# Shaping a minibinder for a DUF6516 family protein

The target is a DUF6516 family protein from Thermodesulfobacteriota, possibly a single domain of it. Its site is a set of strands, with aromatic side chains among charged ones, and a neighbouring loop.

Target sequence: MLIEEYFRHIGQTIEESCSIINSQLVNDKRSLYIGFIEGKLIFLNGSSLRFMEFVNLKAETKRYKYSYHYQDSDDKLVFRYDMAPHHQEVRTFPHHKHTATGDIIESTAPSLAEVLEEIEDFSE

Starting binder, 66 residues: MTREEIIALMRRLIREFREENGTATYRDMYRLFFRYKDEFGIEDIDEFASMFLEAWDEEMEEERRQ

The predicted pose of the binder on its target:
């Protein structure tokens, strides 16, 4: 997949969501398969998602870095997915999920679509 | 430069960027470090990304402890 196709798919996923009322996206293509995208999404209920991905799509999708940070309408953390070399205690290292209570649990690397599905479960 | 030396330099640059600008986002450092990638002597993008990830996460952890 080309990086510009990937950016377009992210944009389409956001446009197809009924609960997103505002989106701000920034992307930066480095080559045909390498780039960065970040965004801030505002939801109908006042919650927000901030995300970023640094990816290489050549051969297979490599996510060099990602974060998905979801907050409620009071700006309190609901969940966060990221990757870091510091949480070696979890089986899915370096991939982690942070809960609202501050716990760090096992997680695979989610897609934006999977994160949006999880947000639907928290909103409504 | 060795991998460790590059990571130490990246960490210093993150701190200096934050001191000069009040903040340093991942995007800020992504753009800056790509500009300097050839000067670092890094031709392998996977190695570049690995060093950047380590430098970034070490600086964010250090910032949280302070």
């Amino acid at each position: 997949m080309l990086i510009e196709e990937y950016f377009r798919h992210i944009g389409q996923t956001i446009e197809e969501s009924c609960s997103i009322i505002n989106s701000q996206l920034v992307n930066d293509k480095r080559s045909l398969y390498i780039g960065f995208i970040e965004g801030k999404l505002i939801f109908l209920n006042g919650s927000s998602l901030r995300f970023m991905e640094f990816v290489n799509l050549k051969a297979e999708t490599k996510r060099y870095k990602y974060s998905y940070h979801y907050q409620d309408s009071d700006d309190k953390l609901v969940f966060r997915y990221d990757m870091a070399p510091h949480h070696q205690e979890v089986r899915t290292f370096p991939h982690h999920k942070h809960t609202a209570t501050g716990d760090i649990i096992e997680s695979t690397a989610p897609s934006l679509a999977e994160v949006l599905e999880e947000i639907e479960d928290f909103s409504e | 430069m060795t991998r460790e030396e590059i990571i130490a330099l990246m960490r210093r640059l993150i701190r200096e960027f934050r001191e000069e600008n009040g903040t340093a986002t991942y995007r800020d450092m992504y753009r800056l470090f790509f500009r300097y990638k050839d000067e670092f002597g890094i031709e392998d993008i996977d190695e570049f990304a690995s060093m950047f990830l380590e430098a970034w996460d070490e600086e964010m952890e250090e910032e949280r402890r302070q």

Nothing here is measured: all structures and effects on binding are computed.

Initially, the binder's second helix covers target Phe36 and Phe54, while its third runs past target Lys62, Tyr64 and Lys65 to the loop bearing Pro85 and His86. Each candidate is made from, and compared with, the best design so far, called the reference.

## The third helix and the target's lysines

Is binding up, down or flat with methionine in place of binder Ile45, asparagine in place of Asp46 and lysine in place of Glu58? Far down, by prediction. In the reference, Ile45 rests against target Ile34 and Tyr64, Asp46 pairs with target Lys62, and Glu58 has no lasting partner. The candidate cannot be placed reliably, and no single swap can be blamed.

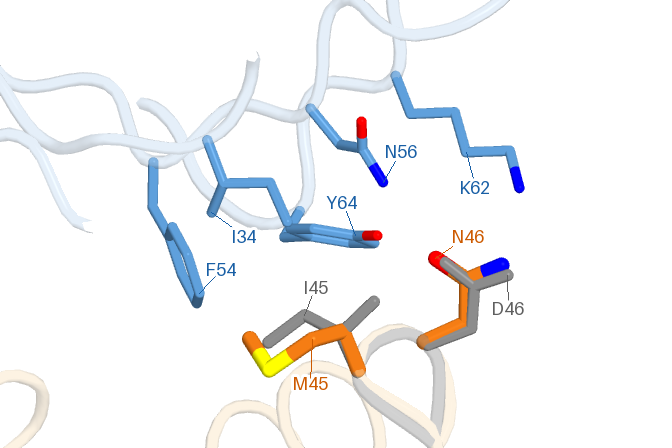
Binder Met45 and Asn46 are overlaid on the reference pose near target Ile34, Lys62 and Tyr64, with old side chains gray, new ones orange and target residues blue. In every panel, a dashed line is a polar contact in that particular model; a bond that most other predictions lack is treated as absent in the text.

What would you expect from leucine in place of binder Ile45? Expect weaker binding. Leucine still meets target Ile34 and Tyr64, but binder Tyr30 loses target Arg30, and binder Ala49 loses target Phe54. Moving the side chain's branch point may disturb the fit nearby.

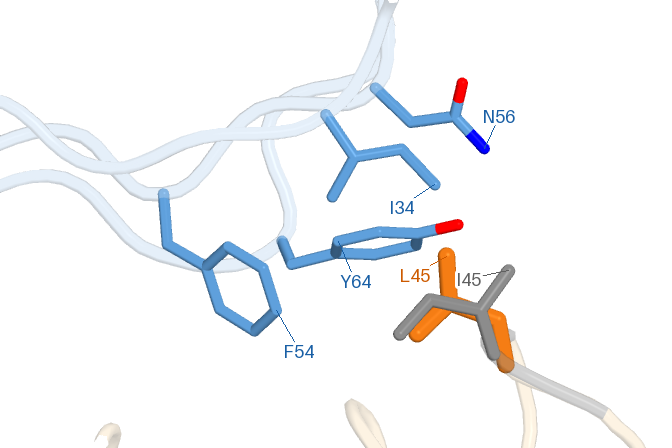
Leucine replaces binder Ile45 beside target Ile34 and Tyr64.

Would the binder lose grip with glycine in place of its Asp57? Yes, its predicted grip loosens greatly. Asp57 forms a salt bridge with target Lys65 and touches target Ala84 and Pro85. Glycine offers no charge and tends to destabilize helices, either of which could explain why no dependable pose emerges.

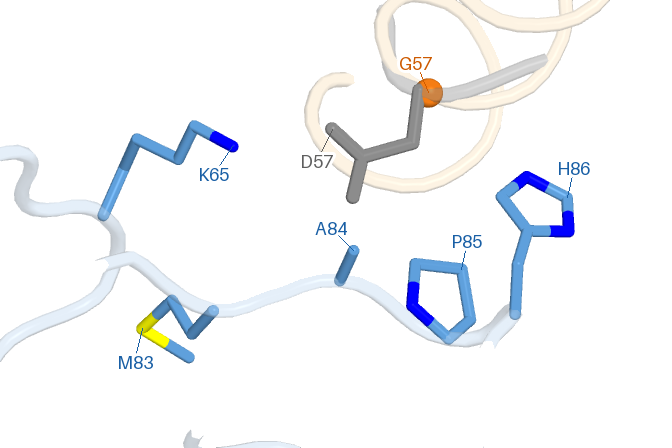
Glycine replaces binder Asp57, overlaid on the reference pose near target Lys65, Ala84 and Pro85.

## The aromatic patch

Would isoleucine in place of binder Tyr30 make binding weaker or stronger? Stronger, the prediction says. Tyrosine hydrogen-bonds to the backbone of target Asp28 and touches target Arg30, Phe36 and Phe54; isoleucine keeps only the phenylalanines. The binder shifts, bringing its Met29 against target Lys65 and its Phe33 against target Phe54, which may outweigh the contacts lost. This candidate becomes the reference.

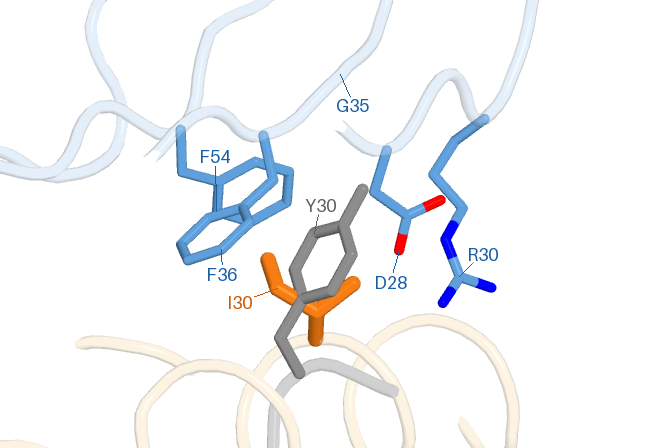
Isoleucine replaces binder Tyr30 near target Asp28, Phe36 and Phe54.

Would aspartate in place of binder Tyr26 improve our design? No, it is a predicted setback. Aspartate still touches target Phe36 and Met52, but gives up target Lys65 and brings a negative charge close to target Glu38. Binder Arg27 also loses its salt bridge to that glutamate. Repulsion and the missing ring are both plausible causes.

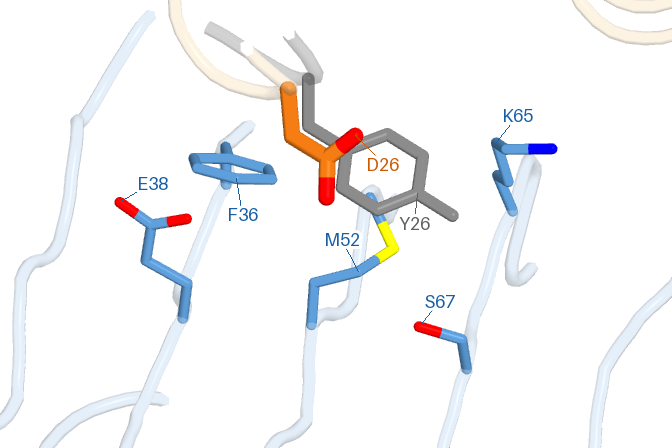
Aspartate replaces binder Tyr26 near target Phe36, Glu38 and Met52.

Can I order histidine in place of binder Leu53 without worrying about binding? No, computed binding drops sharply. Histidine keeps leucine's contacts with target Tyr64 and Lys65 and adds Phe54, but the pose moves, and binder Met29, Ile30 and Phe33 each lose packing. A rigid, polar ring probably suits this spot poorly.

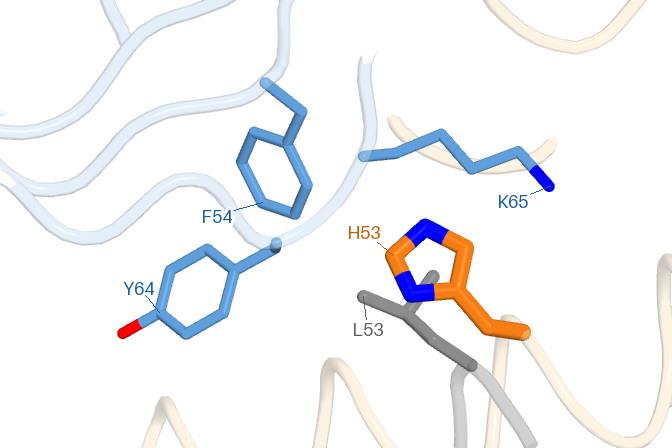
Histidine replaces binder Leu53 beside target Phe54, Tyr64 and Lys65.

## The flanks of the site

Is binding up, down or flat with leucine in place of binder Glu61? Steeply down, as modelled. Glutamate lies against target Pro85, whereas leucine only grazes target His86, and the salt bridge from binder Arg27 to target Glu38 disappears. The loop may prefer a polar neighbour, though these contacts hardly explain so large a loss.

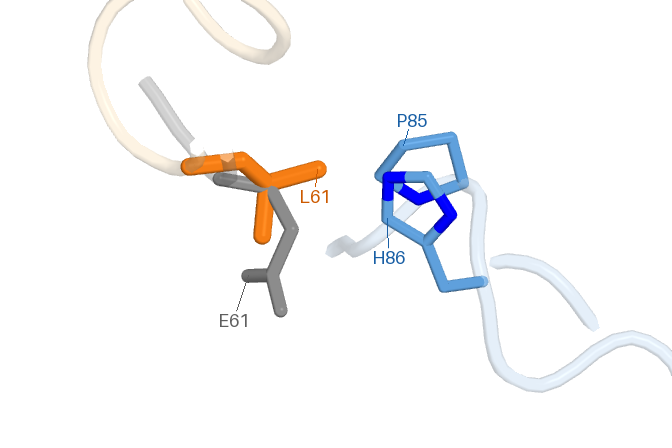
Leucine replaces binder Glu61 near target Pro85 and His86.

What would you expect from arginine in place of binder Asp46? Expect much weaker binding. Aspartate makes a salt bridge with target Lys62 and a hydrogen bond with target Tyr64. Arginine would set a positive charge beside that lysine, a likely reason the candidate finds no convincing placement.

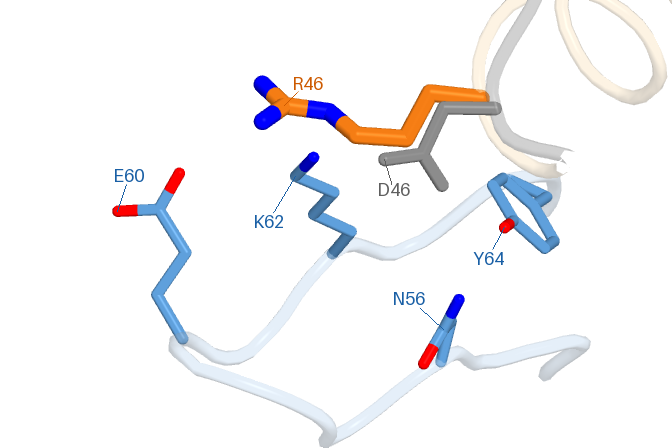
Arginine replaces binder Asp46, overlaid on the reference pose near target Lys62 and Tyr64.

## The middle of the second helix

Would the binder lose grip with glutamine in place of its Glu16, phenylalanine in place of Ile30 and histidine in place of Arg31? Yes, its modelled grip loosens severely. In the reference, Glu16 has no steady target contact, Ile30 sits on target Phe36 and Phe54, and Arg31 brushes target Arg30. The new pose is too uncertain to show which swap matters.

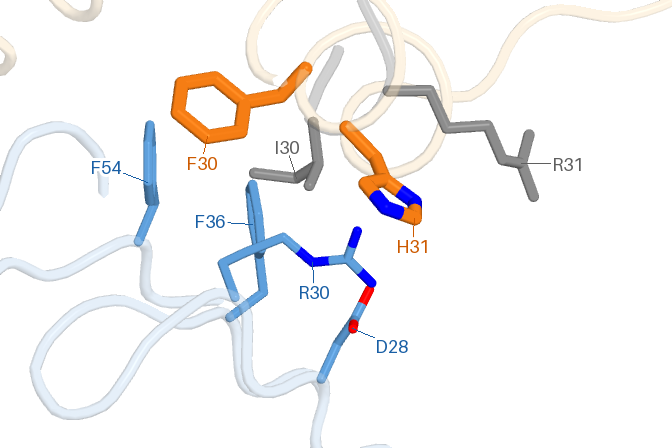
Binder Phe30 and His31 replace isoleucine and arginine near target Arg30, Phe36 and Phe54.

Would methionine in place of binder Ile30 make binding weaker or stronger? Much weaker, by prediction. Isoleucine's seat on target Phe36 and Phe54 gives way to an unresolved pose. Being hydrophobic is apparently not enough here; flexible methionine may lack the necessary shape.

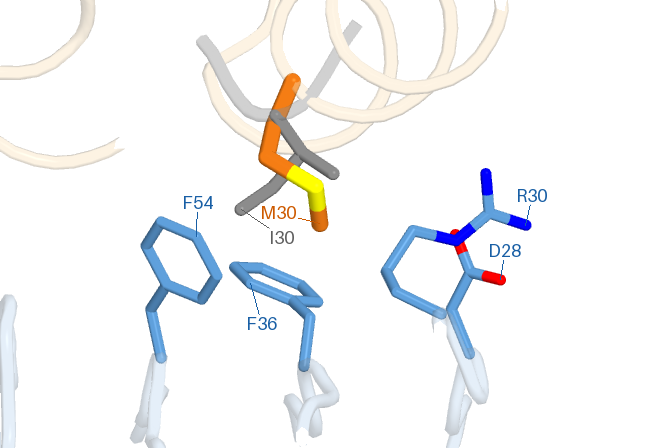
Methionine replaces binder Ile30 near target Phe36 and Phe54.

Would threonine in place of binder Ile6, phenylalanine in place of Ile30 and aspartate in place of Glu61 improve our design? No, a large setback is predicted. Position 6 has no steady partner either way. Phe30 adds contact with target Arg30, while Asp61 leaves target Pro85 and skims His86. Binder Phe33 and Phe34 both lose target Phe54, and binder Arg31 nears the like-charged target Arg30, all possible contributors.

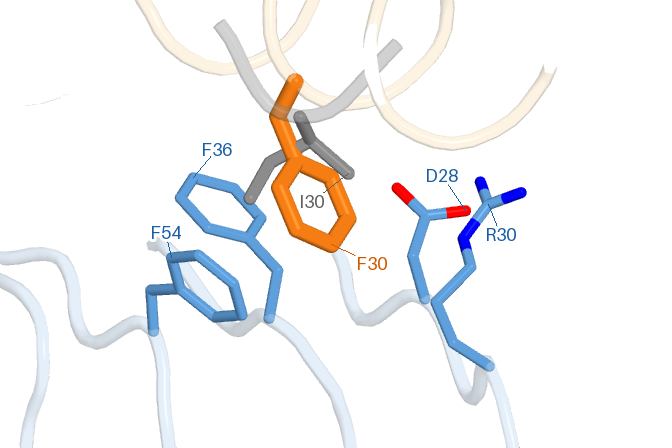
Phenylalanine replaces binder Ile30 near target Arg30, Phe36 and Phe54.

Can I safely order serine in place of binder Ile30, tryptophan in place of Asp46 and leucine in place of Glu58? No, binding is expected to fall steeply. The swaps remove a hydrophobic partner of target Phe36 and Phe54, the acid facing target Lys62, and a glutamate that grazes the target loop. No trustworthy pose remains to separate their effects.

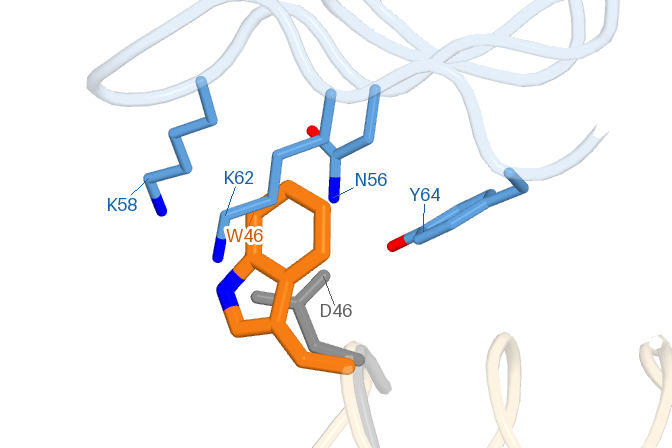
Tryptophan replaces binder Asp46, overlaid on the reference pose near target Lys62 and Tyr64.

Is binding up, down or flat with phenylalanine in place of binder Ile30, methionine in place of Leu53 and aspartate in place of Glu61? Far down, as computed. Phe30 gains target Arg30, Met53 keeps target Lys65 but loses Tyr64, and Asp61 trades target Pro85 for a hydrogen bond to His86. Binder Phe33 and Phe34 again come off target Phe54, which may cost more than the new contacts return.

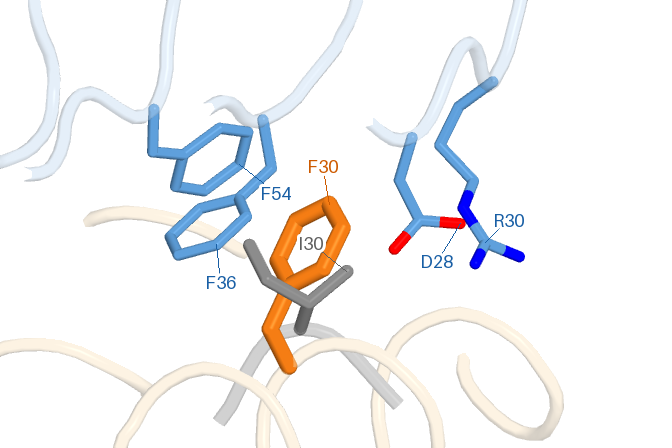
Phenylalanine replaces binder Ile30 among target Asp28, Arg30, Phe36 and Phe54.

What would you expect from isoleucine in place of binder Arg31? Expect roughly unchanged binding. Arginine only brushes target Arg30, and isoleucine finds no regular partner. Binder Arg27 loses its salt bridge with target Glu38, suggesting that this pair is dispensable. The reference keeps Arg31.

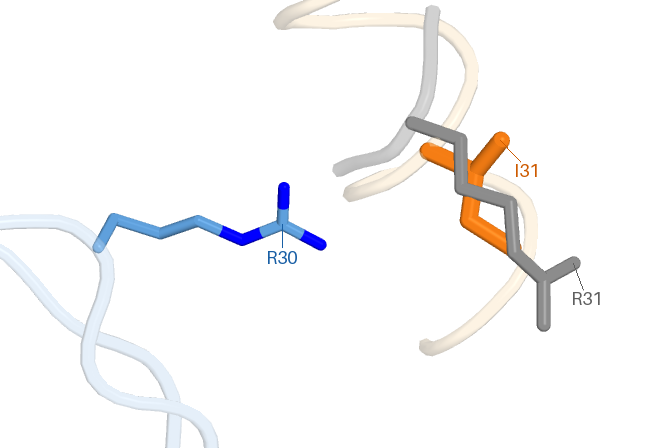
Isoleucine replaces binder Arg31 near target Arg30.

## Across the strands to the loop

Would the binder lose grip with serine in place of its Phe33, lysine in place of Leu53 and tyrosine in place of Glu61? Yes, its predicted grip is far looser. The original residues meet target Phe54, Tyr64, Lys65 and Pro85, and the candidate has no reliable placement. Losing a ring and adding positive charge near target Lys65 could both hurt, but neither is tested alone.

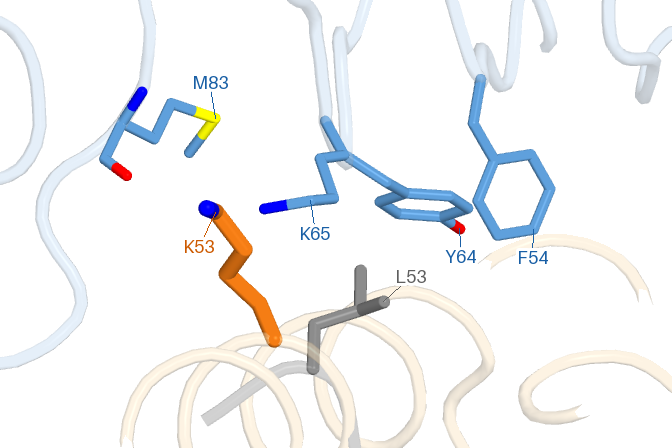
Lysine replaces binder Leu53, overlaid on the reference pose near target Phe54, Tyr64 and Lys65.

Would methionine in place of binder Asp46 make binding weaker or stronger? Far weaker, as modelled. Methionine still touches target Tyr64 but loses the hydrogen bond to it, along with the salt bridge and packing against target Lys62. Contacts elsewhere hold, which points strongly to the value of aspartate's own interactions.

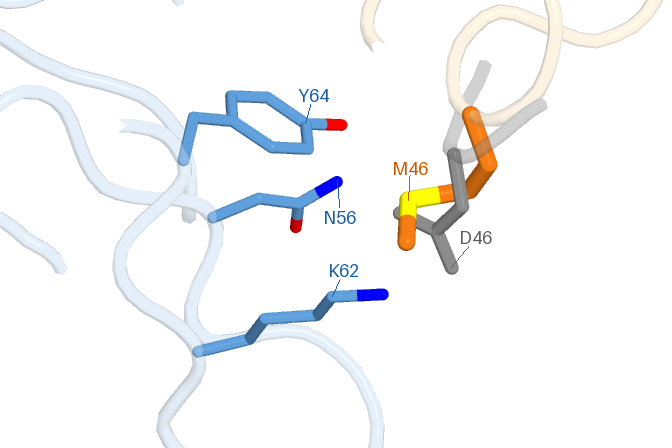
Methionine replaces binder Asp46 near target Lys62 and Tyr64.

Would phenylalanine in place of binder Ile30, arginine in place of Asp38 and methionine in place of Leu53 improve our design? Yes, an improvement is predicted. Phe30 keeps target Phe36 and Phe54 and extends to Asp28 and Gly35. Met53 keeps target Tyr64 and Lys65 and adds Phe54, which binder Met29 now also reaches. Position 38 has no steady target contact before or after. Fuller coverage of the aromatic patch may explain the gain, and all three swaps enter the reference.

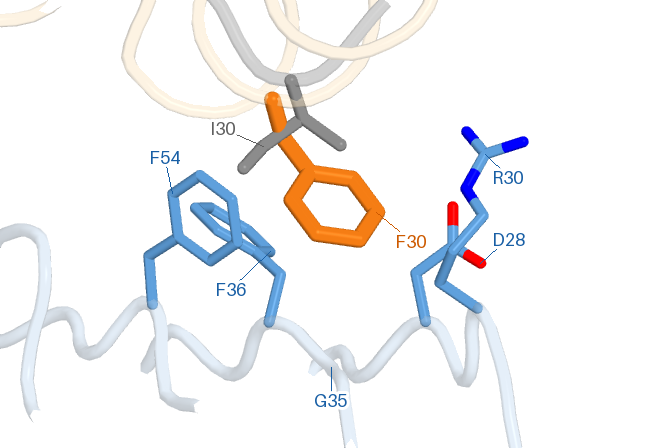
Phenylalanine replaces binder Ile30 beside target Asp28, Gly35, Phe36 and Phe54.

Can I order aspartate in place of binder Glu61 without worrying about binding? Yes, predicted binding holds about steady. Both acids touch target His86, and aspartate adds a hydrogen bond without evident benefit, so the reference keeps Glu61. This candidate differs from the poorly faring Phe30, Met53 and Asp61 combination only by binder Arg38. That swap therefore appears important in this setting, though no direct contact explains why.

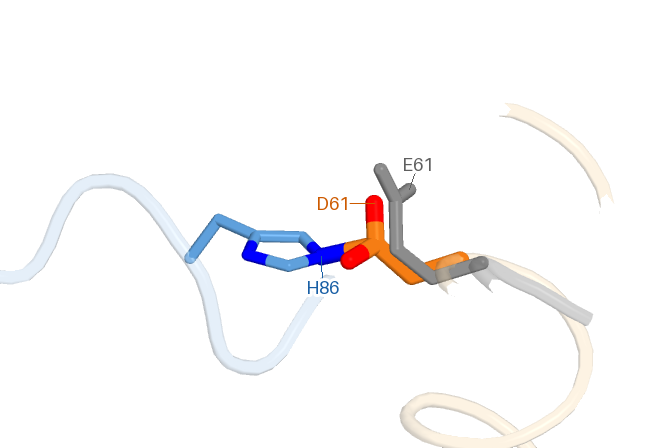
Aspartate replaces binder Glu61 beside target His86.

## The whole interface

The best design carries phenylalanine in place of the starting Tyr30, arginine in place of Asp38 and methionine in place of Leu53. It is predicted to bind far better than the start.

Final sequence: MTREEIIALMRRLIREFREENGTATYRDMFRLFFRYKREFGIEDIDEFASMFMEAWDEEMEEERRQ

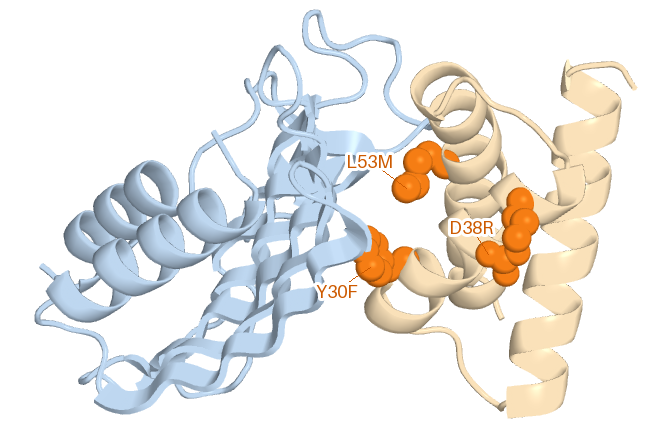
The final complex shows the target in pale blue, the binder in pale orange and side chains changed from the start as orange spheres.

The predictions favor a hydrophobic centre over target Phe36 and Phe54, supplied by binder Tyr26, Met29, Phe30, Phe33 and Phe34. Shape and context matter: binder position 30 accepts isoleucine, while phenylalanine fares well only alongside Arg38 and Met53. Binder position 53 suits leucine or, in that combination, methionine, and position 45 prefers isoleucine to leucine.

Around this centre, they favor acids on the binder: Asp46 for target Lys62 and Tyr64, Asp57 for target Lys65, and glutamate or aspartate at 61 for target His86. They argue against removing those acids, putting aspartate beside target Glu38, using methionine at binder position 30 or histidine at 53, and combining swaps that draw binder Phe33 and Phe34 away from target Phe54.